The starting design was a 74-residue minibinder that laid two helices against a thioester dehydrase from Gammaproteobacteria.

Target sequence: MTAVRWTTLPIEQRRSEHGLELVCHWQIPEHLAYFRGHFTQTPIVPGVALTHWAIRTSCEHFDQAPHVASIANLKFHHVLTPHDEVTLTLQHNPEAGSTRFRYAQGERTYASGRINWR

Starting binder: MRRRGAMTSEEEIEILARLLYSLARHAYKIAGGNPEMYKEFMKAAFEYIRSVEGLSEEEKKRLAKIFVKEAKKR

The two are predicted to dock like this:
């Protein structure tokens, strides 16, 4: 069985009054569905995968050194489903040394948090 | 040429270890100390570690060892 890889969708980047924003389309890979049955009461593995990808994407696109001090305000609202398409929004504030992330589909938020860099 | 903005595998391991530890703390709080949920978390975390793209089998073993050490600190 081959190593698991996240599926990458087209990336949009824009600047806002609140810092740099990056919008990515994600398609939930089939192997995350395999782990769904292990977290009937808590979305731990989807949470690790989503946050890991948010960190990788932030480092690649904001020229951010890969030194994480903490993750704050971590929330998981909905169960992941195979082949779901979600939008990852990153709001990077270099002065605060942080990046906020939000995974959503329309008005439905799947996960959100704030990466504090060191 | 090798540098395309990607993290090195050592940087990936460090981030993943911190992330798994941090999420274990949150999951433990949510579970309220439920041992069956903790056991399911540990199993799923090891499955995730095995699935991480870009790490060698030796690097995955090292990540797993670091994660276990951090998880024992609870």
């Amino acid at each position: 069985m081959t190593a698991v890889r996240w599926t990458t969708l087209p990336i949009e980047q824009r600047r806002s009054e609140h810092g740099l924003e990056l919008v990515c389309h994600w398609q939930i890979p089939e192997h995350l569905a395999y782990f769904r049955g292990h977290f009937t009461q808590t979305p731990i593995v989807p949470g690790v995968a989503l946050t890991h990808w948010a960190i990788r994407t932030s480092c690649e696109h904001f020229d951010q050194a890969p030194h994480v001090a903490s993750i704050a305000n971590l929330k998981f609202h909905h169960v992941l489903t195979p082949h779901d398409e979600v939008t990852l929004t990153l709001q990077h504030n270099p002065e605060a040394g942080s990046t906020r992330f939000r995974y959503a589909q329309g008005e439905r938020t799947y996960a959100s948090g704030r990466i504090n860099w060191r | 040429m090798r540098r395309r903005g990607a993290m090195t595998s050592e940087e990936e391991i460090e981030i993943l270890a911190r992330l798994l530890y941090s999420l274990a703390r949150h999951a433990y709080k949510i579970a309220g100390g439920n041992p069956e949920m903790y056991k399911e978390f540990m199993k799923a975390a090891f499955e995730y570690i095995r699935s991480v793209e870009g790490l060698s089998e030796e690097e995955k073993k090292r990540l797993a060892k670091i994660f276990v050490k951090e998880a024992k600190k609870r």

Every structure here, and every judgment that binding rose, fell or held steady, came from computation rather than measurement.

On the binder's first helix, Ile15, Leu16, Leu19, Leu20 and Leu23 formed a hydrophobic ridge along the target helix bearing Val48, Thr51, His52 and Ile55. At one end, binder Met7 and Glu12 met target Arg56. From the second helix, Phe41, Ala44 and Tyr48 reached the same target helix and the loop leading into it.

## Candidate 1: Ala6

The first candidate had leucine in place of binder Ala6, a loop residue with no lasting target contact. The substitution was predicted to be neutral for affinity. Leucine found no partner either, suggesting that its extra hydrophobic surface had nothing to cover. The starting design remained the current lead.

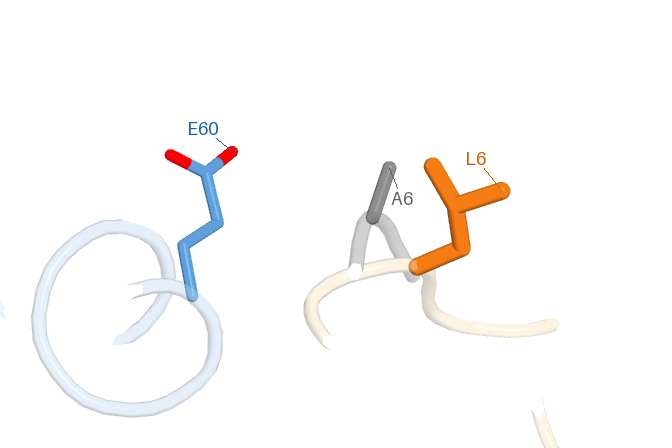
Leucine (orange) in place of binder Ala6 (gray), with target Glu60 (blue). Each close-up shows one of several predicted models, with close polar atoms joined by dashes; the text counts only contacts that most of the models share.

## Candidate 2: Met7

Next came glutamine in place of binder Met7, which rested against target Arg56 and Pro66. This was unfavorable for predicted binding, and methionine stayed. The variant could not be placed reliably on the target. Plausibly, a polar amide suited the proline ring and arginine's carbon stalk less well than methionine did.

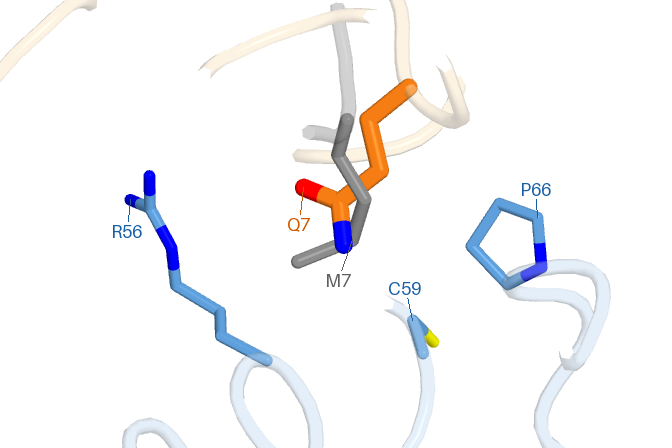
Glutamine in place of binder Met7, with target Arg56, Cys59 and Pro66.

## Candidate 3: Tyr48

The second helix received serine in place of Tyr48, which touched target Val48 and Ala49 and hydrogen-bonded to His52. The computed outcome was a decline in binding, so tyrosine was retained. No dependable bound arrangement emerged. Serine also has a hydroxyl, but probably lacked the reach and packing surface of the ring.

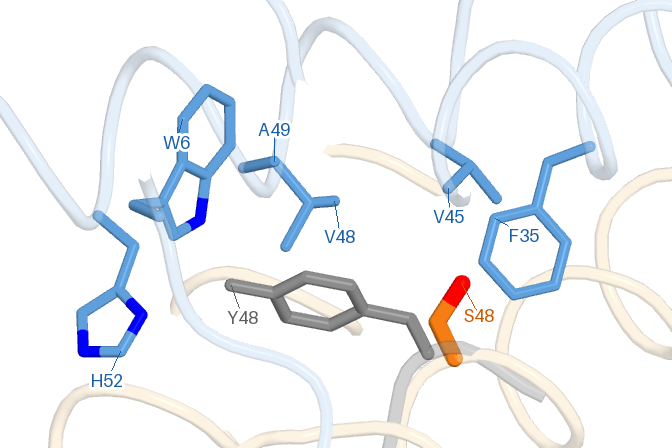
Serine in place of binder Tyr48, overlaid on the earlier pose, with target residues including Val48, Ala49 and His52.

## Candidate 4: Met37

What about glycine in place of binder Met37, a second-helix residue with no steady hold on the target? The predicted call was no difference, and the lead stood. Glycine made no contact either, although binder Leu19 now reached target Ile71, and binder His26 reached target Leu74. In this pose, the methionine side chain seemed dispensable.

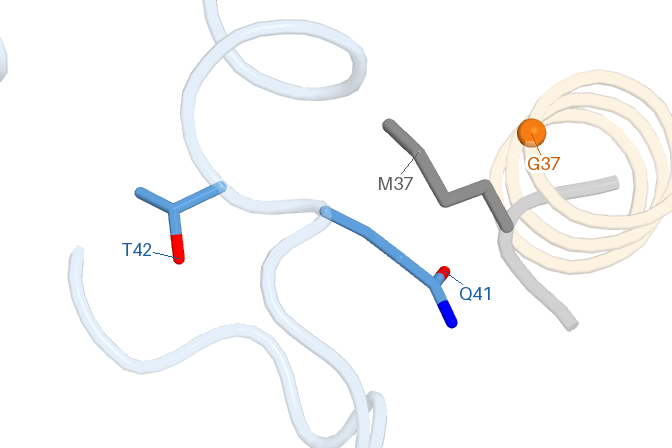
Glycine in place of binder Met37, with target Gln41 and Thr42.

## Candidate 5: Glu12 and Glu53

Two binder replacements came together: asparagine in place of Glu12 and phenylalanine in place of Glu53. Glu12 hydrogen-bonded to target His52 and lay against Arg56, forming a salt bridge, while Glu53, in a loop, had no regular partner.

The pair was predicted to reduce affinity sharply and was dropped. Its position on the target was uncertain. Losing the charge opposite target Arg56 was a reasonable suspect, but this candidate could not separate the two replacements.

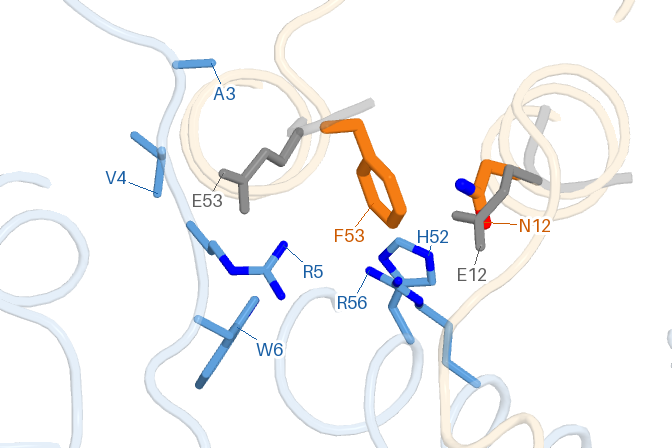
Asparagine and phenylalanine in place of binder Glu12 and Glu53, overlaid on the earlier pose, with target residues including Arg5, His52 and Arg56.

## Candidate 6: Glu53

Here the binder carried only aspartate in place of the unengaged Glu53. This was neutral for modelled binding and was not kept. Aspartate did form a salt bridge with target Arg5. An exposed charge pair often gains little over contact with water, which may explain why it brought no benefit.

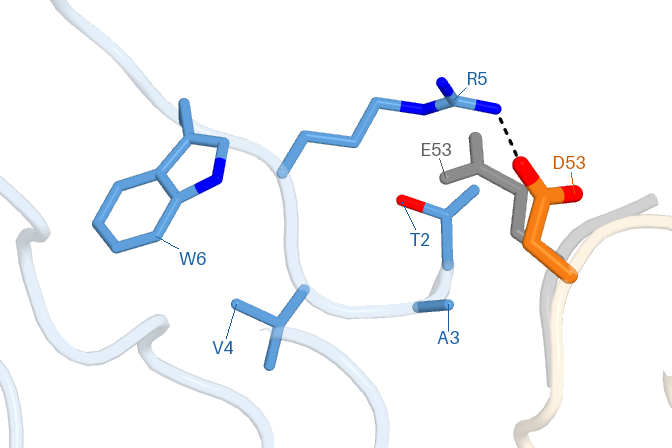
Aspartate in place of binder Glu53, with target Thr2 through Trp6.

## Candidate 7: Gly5

The binder's opening loop took aspartate in place of Gly5, which only grazed target Cys59 and Glu60. The predicted outcome was no change in binding. Aspartate made no persistent contact, so this position probably lay outside the working interface. The starting design was still the current lead.

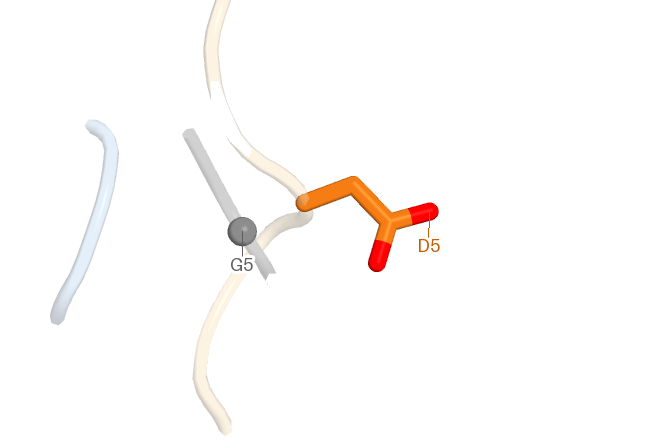
Aspartate in place of binder Gly5, with no target residue near enough to be drawn.

## Candidate 8: Glu12

Lysine in place of binder Glu12 reversed the charge facing target His52 and Arg56. The computed call was far worse, and glutamate stayed. The model gave no trustworthy pose, but the likely explanation was that attraction to the arginine had become repulsion.

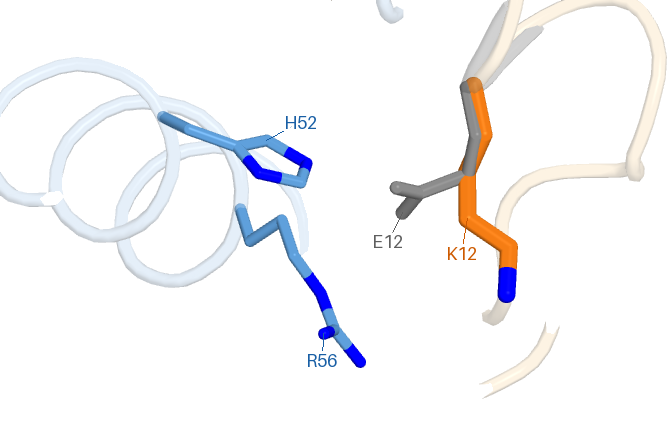
Lysine in place of binder Glu12, overlaid on the earlier pose, with target His52 and Arg56.

## Candidate 9: Leu19

Then came isoleucine in place of binder Leu19, which sat mid-ridge against target Val48, Thr51 and His52. The substitution was predicted to enhance affinity greatly, and this candidate became the current lead.

Isoleucine kept those neighbors and added target Ile55 and Ile71. It has the same atoms as leucine but branches closer to the backbone, a shape that apparently fitted this hydrophobic patch better. Elsewhere, binder Leu23 and His26 reached target Thr42, and His26 gained a hydrogen bond to the backbone of target Leu74. There were losses too, including the hydrogen bond from binder Tyr48 to target His52.

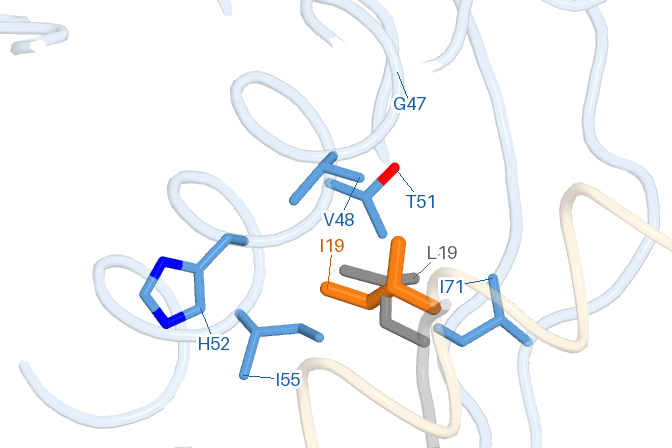
Isoleucine in place of binder Leu19, with target Gly47, Val48, Thr51, His52, Ile55 and Ile71.

## Candidate 10: Phe41

With Ile19 carried forward, serine went in place of binder Phe41, whose ring lay against target Phe39, Thr42 and Ile44. The replacement was unfavorable for predicted binding and was set aside.

Serine held no steady contact, and the binder shifted. Its Tyr48 regained the bond to target His52, but its His26 lost the bond to target Leu74. Serine was probably too short to support this part of the interface.

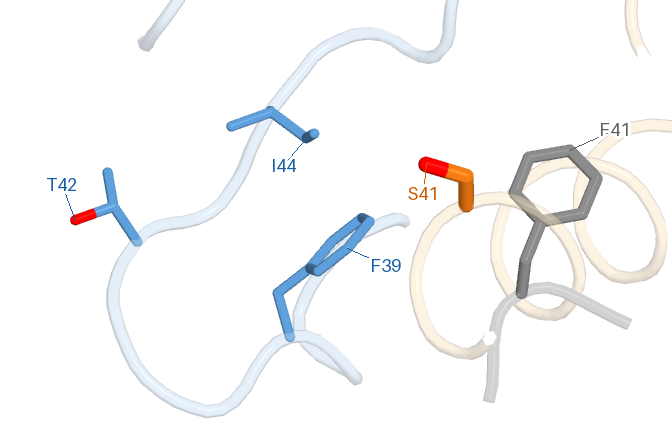
Serine in place of binder Phe41, with target Phe39, Thr42 and Ile44.

## Candidate 11: Leu16 and His26

The first helix received tyrosine in place of Leu16 and aspartate in place of His26. Leu16 leaned on target His52. His26 touched target Thr42 and Phe76 and hydrogen-bonded to the target backbone at Gln41 and Leu74.

The computed outcome was a steep decline in binding, and neither was kept. No reliable pose was found. Tyrosine might have crowded the ridge, and charged aspartate cannot donate hydrogen bonds as histidine can, so either could have contributed.

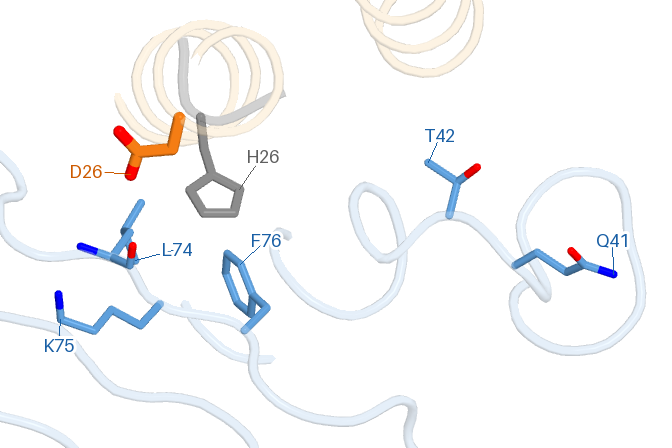
Aspartate in place of binder His26, with target Gln41, Thr42, Leu74, Lys75 and Phe76.

## Candidate 12: Glu12

This candidate had alanine in place of binder Glu12, which still bonded to target His52 and Arg56. The predicted call was worse, leaving the lead unchanged. Alanine engaged neither residue. Together with the lysine result, this suggested that glutamate's polar interactions were useful in themselves.

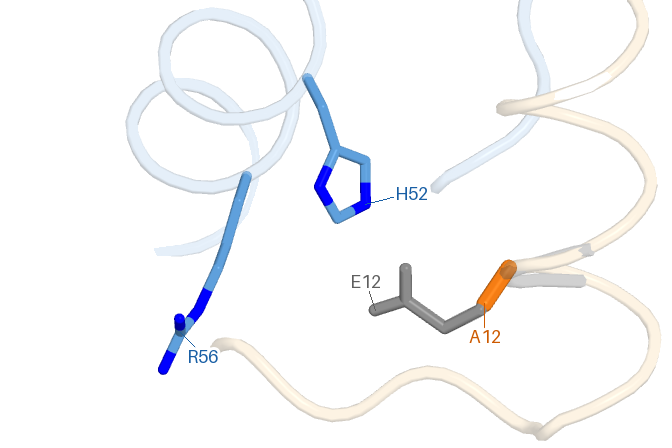
Alanine in place of binder Glu12, with target His52 and Arg56.

## Candidate 13: Ile30

Near the end of the first helix, glutamine went in place of Ile30, which touched target Gln41. The substitution was predicted to leave affinity about the same, and isoleucine stayed. Glutamine lost that contact, while binder Met7 picked up target Cys59. The lost packing may have been minor, or offset elsewhere.

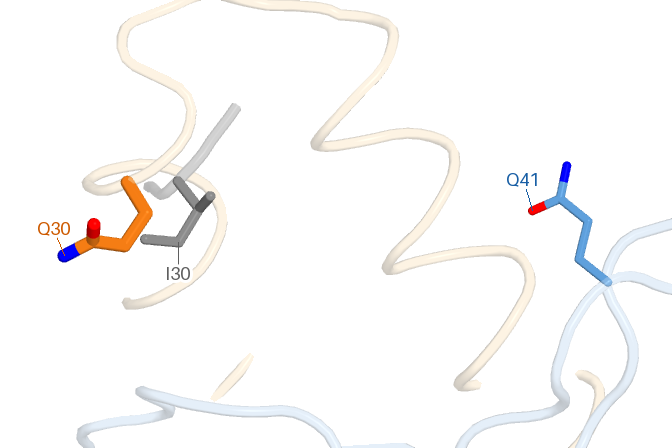
Glutamine in place of binder Ile30, with target Gln41.

## Candidate 14: Leu16

Tyrosine in place of binder Leu16, the neighbor of target His52, now appeared alone. It was unfavorable for modelled binding and was not adopted.

Tyrosine touched both Val48 and His52 on the target, yet binder His26, Ile30 and Phe41 each lost packing against the target's loop. The larger ring may have gained local contact at the expense of the overall fit. The earlier pairing had fared worse still, suggesting that aspartate at binder position 26 added a cost.

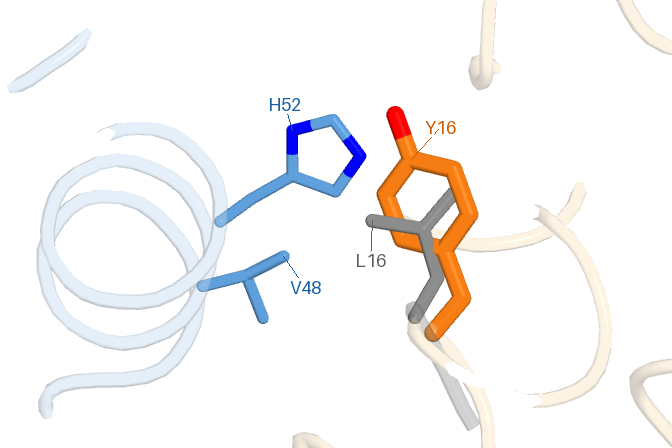
Tyrosine in place of binder Leu16, with target Val48 and His52.

## Candidate 15: Ile15 and Glu40

The binder next took methionine in place of Ile15 and serine in place of Glu40. Ile15 nestled against target Ile55 and Pro66, and Glu40 against target Phe39. The predicted outcome was a large decline in binding, so the current lead held.

Methionine touched target His52 and Ile55 but left Pro66. Serine had no steady partner, and binder Phe41 also lost target Phe39. Packing had perhaps loosened on both helices, though neither replacement could be blamed alone.

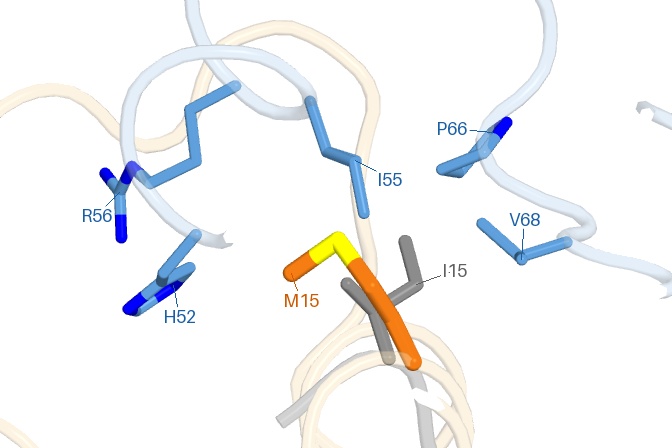
Methionine in place of binder Ile15, with target His52, Ile55, Arg56, Pro66 and Val68.

## Candidate 16: Arg18 and Phe41

This binder had asparagine in place of Arg18 and glutamine in place of Phe41. Arg18 lay against target Val68 and hydrogen-bonded to its backbone, while Phe41 met target Phe39, Thr42 and Ile44. The computed call was better, and both replacements entered the lead.

Asparagine preserved the interactions with target Val68. Glutamine hydrogen-bonded to the backbone of target Gly47 and rested against Phe76. The pose shifted, giving binder Glu14 a hydrogen bond to target His67 and a salt bridge to Arg118, while binder Leu23 lost some packing. Glutamine may have reached a backbone partner that serine could not, but the credit belonged to the pair.

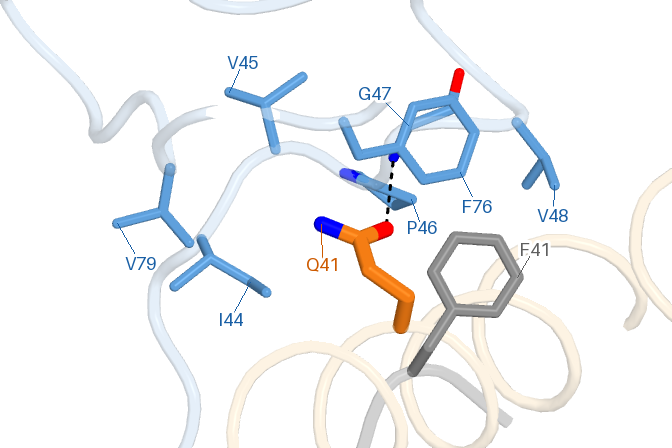
Glutamine in place of binder Phe41, with the old binder overlaid on the new pose and target residues including Ile44, Gly47 and Phe76.

## What the target favored

Candidate 16 was the best overall, with predicted binding far better than the starting design's. It differed only by Asn18, Ile19 and Gln41.

Final binder: MRRRGAMTSEEEIEILANILYSLARHAYKIAGGNPEMYKEQMKAAFEYIRSVEGLSEEEKKRLAKIFVKEAKKR

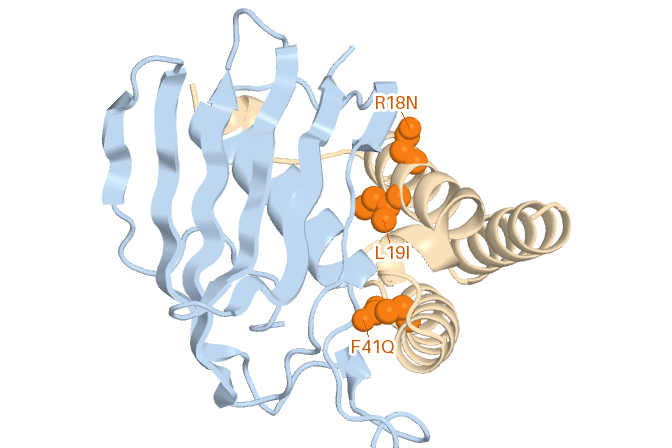
The final complex, with the target pale blue, the binder pale orange and the side chains changed from the start as orange spheres.

In this confidently modelled interface, the first helix supplied a closely fitted hydrophobic ridge. The predictions favored isoleucine at binder position 19, against target Val48, Thr51, His52, Ile55 and Ile71, with leucine at 16 and the retained Ile15 alongside. They also favored glutamate at binder position 12, facing target His52 and Arg56, and nonpolar methionine at 7, beside target Pro66.

On the second helix, they favored a large aromatic side chain at 48, where tyrosine finally touched target Tyr34, Pro46, Val48 and Ala49 and hydrogen-bonded to His52. Amides at binder positions 18 and 41 were favored together, each bonding to target backbone. In the final pose, binder Ile30 and Met37 lay along the target stretch from Leu74 to Val79, so their earlier tolerance of replacement might no longer hold.

The predictions argued against removing or reversing the charge at binder position 12, glutamine at 7, a bulky ring at 16, and serine at 41 or 48. Aspartate at 26, methionine at 15 and serine at 40 were disfavored only as members of pairs. Single replacements at loop positions 5, 6 and 53 offered no predicted gain, even when one added a salt bridge.